# Designing a minibinder against a DUF600 family protein

The target is a DUF600 family protein from Gammaproteobacteria.

Target sequence: MSFDEIYLSIAGNMLENIQSKDWITSHIDVEYYGEDALEMGGGFTTKDNLFTSFKFRKFDRRIINDFHRLHQMTIENNFSKWNRAKFTLEPTGKFNMEFEWDQALFDEVERLNNE

Starting binder: QKKKKFLLQLLRLRMKRFIKRNGDKIPPEERPQFFVFKFNGREFFIEVVRNEGGDFIFKFRDDEDDEEEIEAVFDGDFEELEEFIERLEKRL

Here is the predicted structure of the unmutated complex.
């Protein structure tokens, strides 16, 4: 499975969860804690610049496995590690994925894991 | 076990931060709204929503059950959060 196949899977899930015809951008933010935990947030913005949060409960559950697979593929391909991701999607079908390493987040999680 | 303790403490930390940040200051697009964790080979979910009064509703669900098993409404009181965590601990 390629990165592009996963990105399309994520985008398809988001498109099915945007009920507005006036949307101009959307995103999902992920904080990744390891194979045992992650958090997601996000939503879409309409032409009036109002933001509506996604109801992630209504997403196809593959969304969880999609981010786990992305993280695993990062490791398998020796790419830079990350614990934050932001996937952005536009109505035209354009998308962008940004990965970030947040050291403060990592240190915090490590403290909890060692307590 | 230590994995359970870690997951509950992680959840407590993230929920406290979510409550503090959304006390009028943090836009929705900058906060987590869906927690997923694995324990004993099963996935568990906590969804966070807001009611019209601005209270937070935390909805816990087991992956193998289509219905919510535990739901709590928080008006920003950490005692209610601790009670929610305790109920999760007993459930897990």
């Amino acid at each position: 499975m390629s990165f592009d196949e996963i990105y399309l899977s994520i985008a398809g899930n988001m498109l099915e969860n945007i009920q507005s015809k006036d949307w101009i951008t959307s995103h999902i933010d992920v904080e990744y804690y390891g194979e045992d935990a992650l958090e997601m947030g996000g939503g879409f913005t309409t032409k009036d610049n109002l933001f509506t949060s996604f109801k992630f409960r209504k997403f196809d559950r593959r969304i969880i496995n999609d981010f786990h697979r992305l993280h695993q593929m990062t490791i398998e391909n020796n790419f830079s590690k990350w614990n934050r991701a932001k996937f952005t999607l536009e109505p035209t079908g354009k998308f962008n994925m940004e990965f970030e390493w947040d050291q403060a987040l990592f240190d915090e999680v490590e403290r909890l894991n060692n307590e | 076990q230590k994995k359970k303790k870690f997951l509950l403490q992680l959840l407590r930390l993230r929920m406290k931060r979510f409550i503090k940040r959304n006390g009028d200051k943090i836009p929705p697009e900058e906060r987590p709204q869906f927690f997923v964790f694995k324990f004993n080979g099963r996935e568990f979910f906590i969804e966070v929503v807001r009611n019209e009064g601005g209270d937070f509703i935390f909805k816990f669900r087991d992956d193998e059950d289509d219905e919510e098993e535990i739901e709590a409404v928080f008006d920003g009181d950490f005692e209610e959060l601790e009670e929610f965590i305790e109920r999760l601990e007993k459930r897990l």

All structures and binding outcomes here are predictions, with no experimental measurements behind them.

## The first helix and the strands

Suppose we introduce F6Y and E43D into the starting binder, our incumbent: what happens? Predicted binding stays put, so neither is kept. On the first helix, Y6 touches target V109, L112 and N113 just as phenylalanine does. On the second strand, the shorter D43 loses a salt bridge to target R61, apparently at little cost.

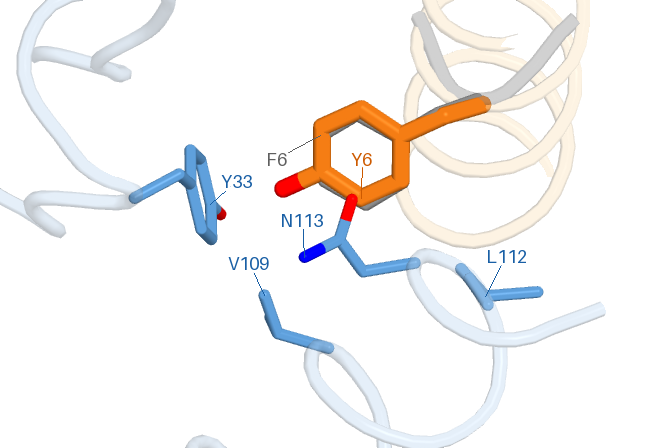
F6Y beside target V109, L112 and N113, with the old side chain gray, the new one orange and target residues blue. Dashes in these pictures mark polar contacts in a single prediction; the text follows the consensus of the predictions, so the two can differ.

Do F34S and F35K, on the first strand, do anything to binding? Yes, they are predicted to weaken it. S34 gives up packing on target M40 and F56, while K35 forms salt bridges with target D29 and E39. The binder shifts, and V36 takes over backbone pairing with target M40, suggesting that hydrophobic bulk at 34 helps position the strand.

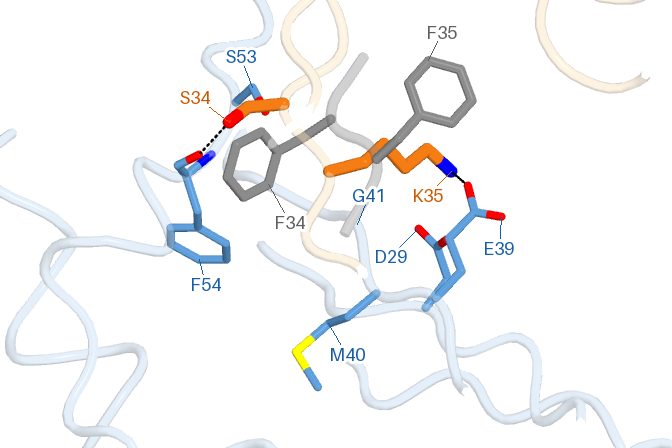
F34S and F35K near target D29, E39, M40 and S53, with the old binder laid onto the new pose.

If only improvements count, does F6M with K38Y qualify? It doesn't; predicted binding drops sharply. Y38 preserves the first strand's backbone bond to target D36 and adds packing, but M6 loses target V109 and L112. That patch may need a broad ring, though either change could be responsible.

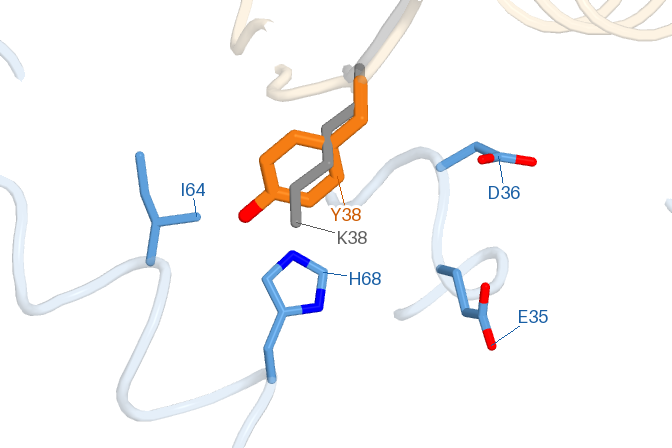
K38Y beside target E35 and D36.

Is the variant with Q9F and E47D better, worse or the same? Worse, in the prediction. Helix residue F9 only grazes target L112 and E115, and D47 keeps the second strand's salt bridge to target R57. The contacts leave this decline unexplained.

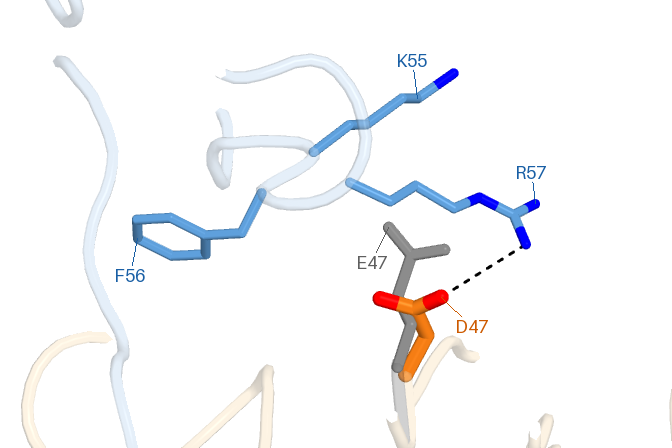
E47D beside target R57.

With Q9R and L13W in the helix, does the binder hold on as well as before? Yes, it is predicted to hold about as well. R9 forms a salt bridge with target E115, and the larger W13 reaches target L105. Binder R17 loses its salt bridge to target E108, perhaps offsetting these gains. The incumbent stays.

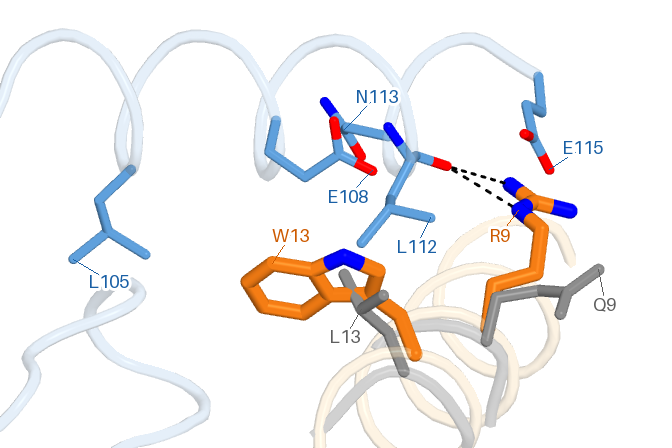
L13W and Q9R against target L105, E108, L112 and E115.

## The loop and its neighbors

What happens if we make K5Q and E29D? Computed binding barely moves. Helix residue 5 has only a glancing contact with target E115 to lose, and in the loop D29 rests on target F51 as glutamate does.

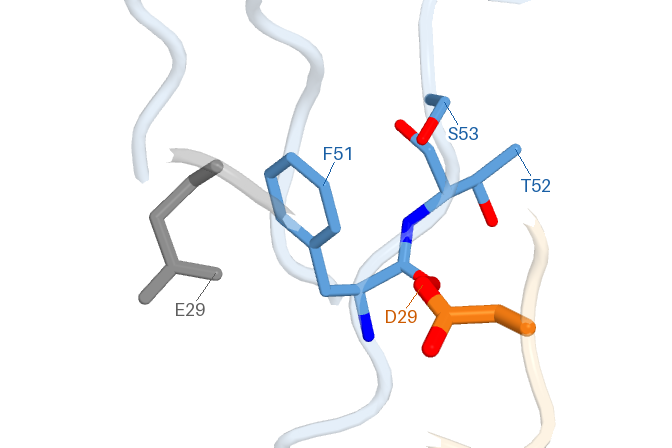
E29D near target F51, with the old binder laid onto the new pose.

Does pairing E29D with F45Q make a difference? Not really; the prediction is neutral. This time D29 leaves target F51, and on the second strand Q45 loses the ring's packing on target R61 and I64. These contacts seem dispensable here, and the starting binder remains the incumbent.

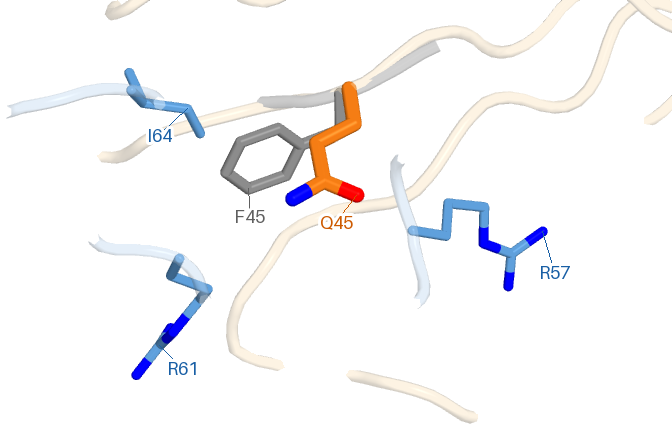
F45Q near target R57, R61 and I64.

## Across the helix and sheet

Does Q9R with F34L earn a place? It does; predicted binding rises, and this variant becomes the incumbent. Where glutamine only brushes target L112, R9 bonds to its backbone and pairs with acidic E115 on the target. L34 stops packing on target M40 but, unlike serine, keeps the backbone pairing and the contact with target F56. Q9R brings no gain alongside L13W, so we cannot credit it alone.

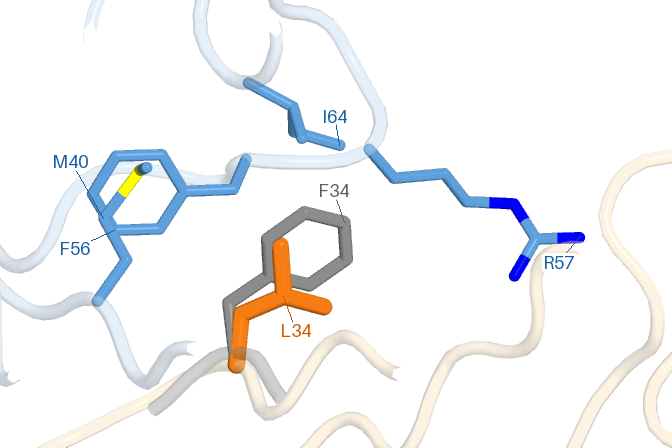
F34L beside target M40 and F56.

How does a variant with K38V and R61T compare? It is predicted to be far worse. On the third strand, T61 replaces a charge clash with target R57 by a hydrogen bond. But V38 pairs with target L38 instead of D36, and binder L34 and V36 lose their backbone partners. The strand slips out of register, a plausible cause of the drop.

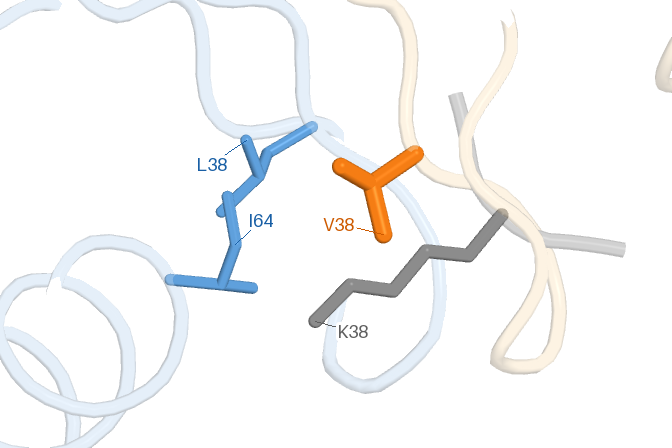
K38V near target L38 and I64, with the old binder laid onto the new pose.

Does the binder keep its grip with L7E and E47S? No, its modelled grip is much weaker. S47 gains a hydrogen bond to target R57, but helix residue E7 loses leucine's light touch on target D36 and A37. Binder F6 also leaves target V109, and R14 leaves target E31. An acid near target D36 may unsettle the helix.

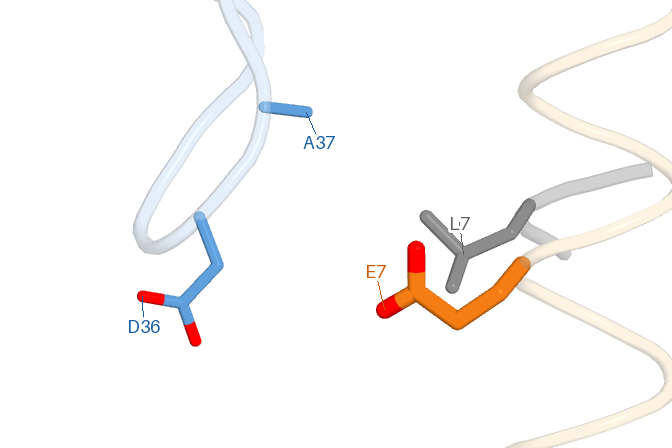
L7E near target D36 and A37.

What if we introduce L13W, Q33R, F35Y and F37V together? Predicted binding increases, and all four enter the incumbent. W13 adds target L105 to its packing. R33 trades glutamine's hydrogen bonds, including backbone pairing with target M40, for salt bridges to target D29 and E39. Y35 still lies on target E39, while V37 only skims target A37. A positive charge among acids is an appealing explanation, but no change is isolated.

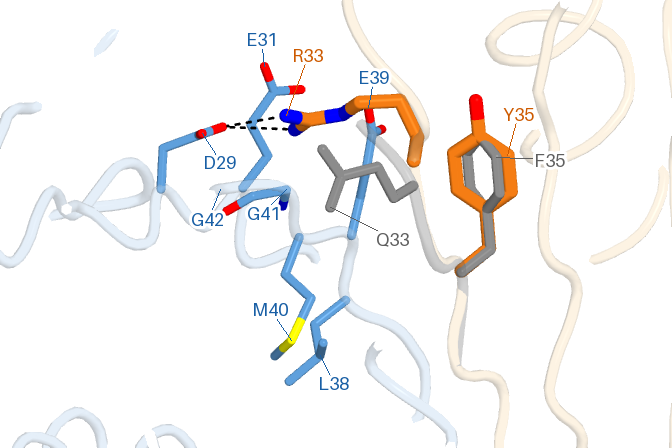
Q33R and F35Y beside target D29, E39 and M40.

Do F6Y and R33K matter? Yes, they weaken computed binding. Y6 again keeps its contacts. K33 holds target D29 but loses the salt bridge to target E39 and packing on target M40; binder R14 also loses its bridge to E39. Arginine's broad charged group probably spans these acids better than lysine's tip.

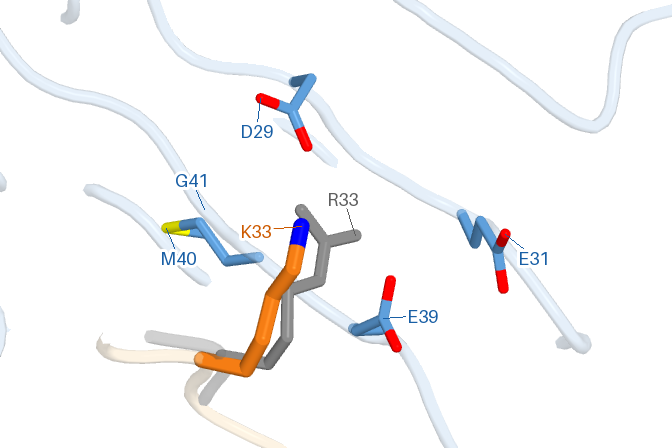
R33K among target D29, E39 and M40.

Would R9H, V37A, E43D and R61I make the cut? No; predicted binding falls steeply. H9 still touches target L112 but loses the backbone bond and the salt bridge to target E115. A37 and D43 stay marginal, while I61 packs on target R57. Position 9 shows the clearest loss, although the blame may be shared.

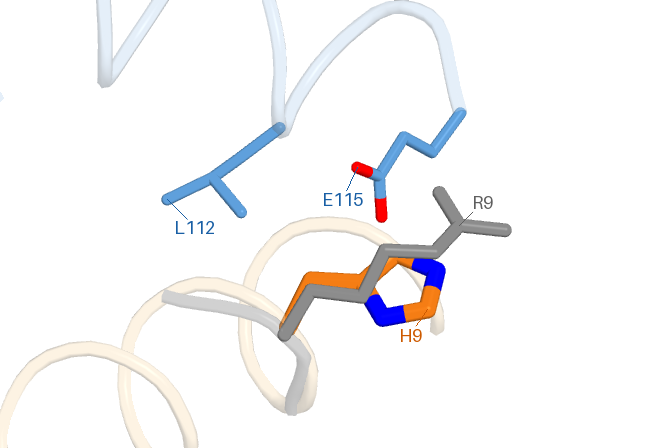
R9H beside target L112 and E115.

Is the binder better or worse with R14P and K59L? Far worse, by prediction. R14 bridges target E31 and E39 and bonds to target Y33; P14 does none of this, and proline tends to disrupt helices. Third-strand residue 59 loses only a faint contact with target R57, so proline is the likelier cause.

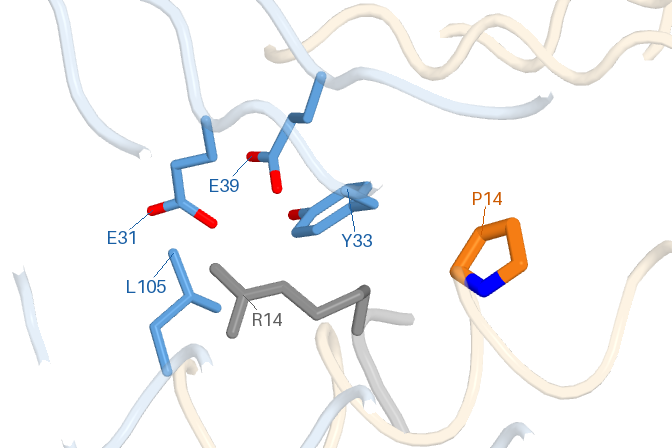
R14P near target E31, Y33 and E39.

Does the binder still hold on with L10G and R33E? It is predicted to fare far worse, and no reliable bound arrangement emerges. We can only infer why: glycine removes the helix side chain resting on target Y33, and glutamate puts a negative charge where arginine pairs with target D29 and E39.

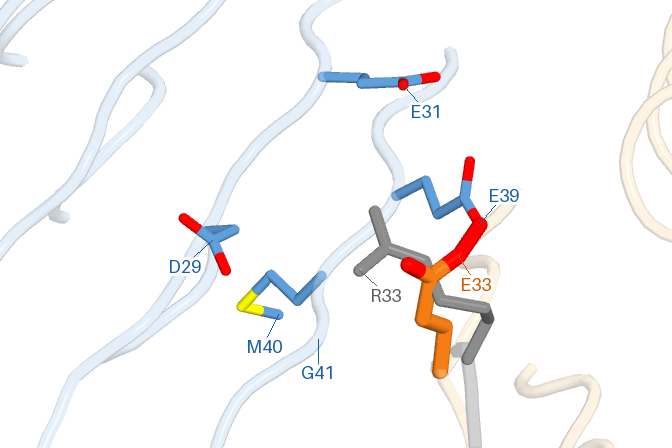
R33E with target D29, E31 and E39.

Suppose we make V36S and R61Y: what follows? Predicted binding improves, and this variant becomes the incumbent. S36 keeps valine's backbone pairing with target L38 and its contact with target I64. Y61 packs on target R57, ending the charge clash, and binder Y35 gains a hydrogen bond to target E39. An aromatic ring suits an arginine neighbor, but removing the charge is no guarantee: the threonine and isoleucine variants, with their accompanying changes, both fare badly.

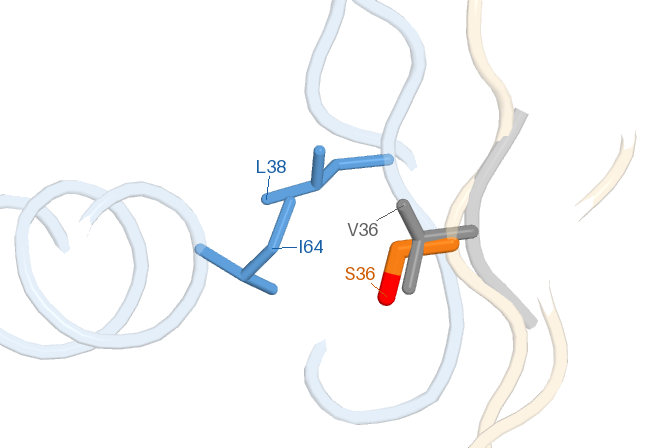
V36S beside target L38 and I64.

## The whole interface

The best design carries Q9R, L13W, Q33R, F34L, F35Y, V36S, F37V and R61Y. It is predicted to bind far better than the starting binder, with a confidently modelled interface.

Final binder: QKKKKFLLRLLRWRMKRFIKRNGDKIPPEERPRLYSVKFNGREFFIEVVRNEGGDFIFKFYDDEDDEEEIEAVFDGDFEELEEFIERLEKRL

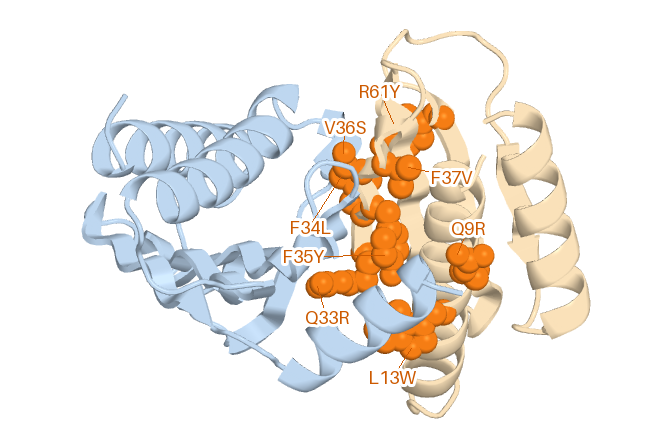
The final complex, with the target pale blue, the binder pale orange and side chains that differ from the start as orange spheres.

What does this target want? Along the binder's helix, the predictions favor an aromatic ring at 6 and a large hydrophobic residue at 13 against the target helix bearing L105, V109 and L112, with leucine at 10 on target Y33. They favor arginine at 9 for target E115, and at 14 and 33 for the cluster of target D29, E31 and E39.

On the sheet, they favor backbone pairing from binder 34, 36 and 38 to target M40, L38 and D36, with leucine at 34 on target F56, tyrosine at 35 on target E39 and tyrosine at 61 on target R57. Serine suffices at 36, and binder positions 5, 29 and 45 appear tolerant.

Since every variant combines changes, the cautions are inferences: avoid proline or glycine on the helix's binding face, acids at 7 or 33, shorter replacements for those arginines, and changes that pull the first strand out of register.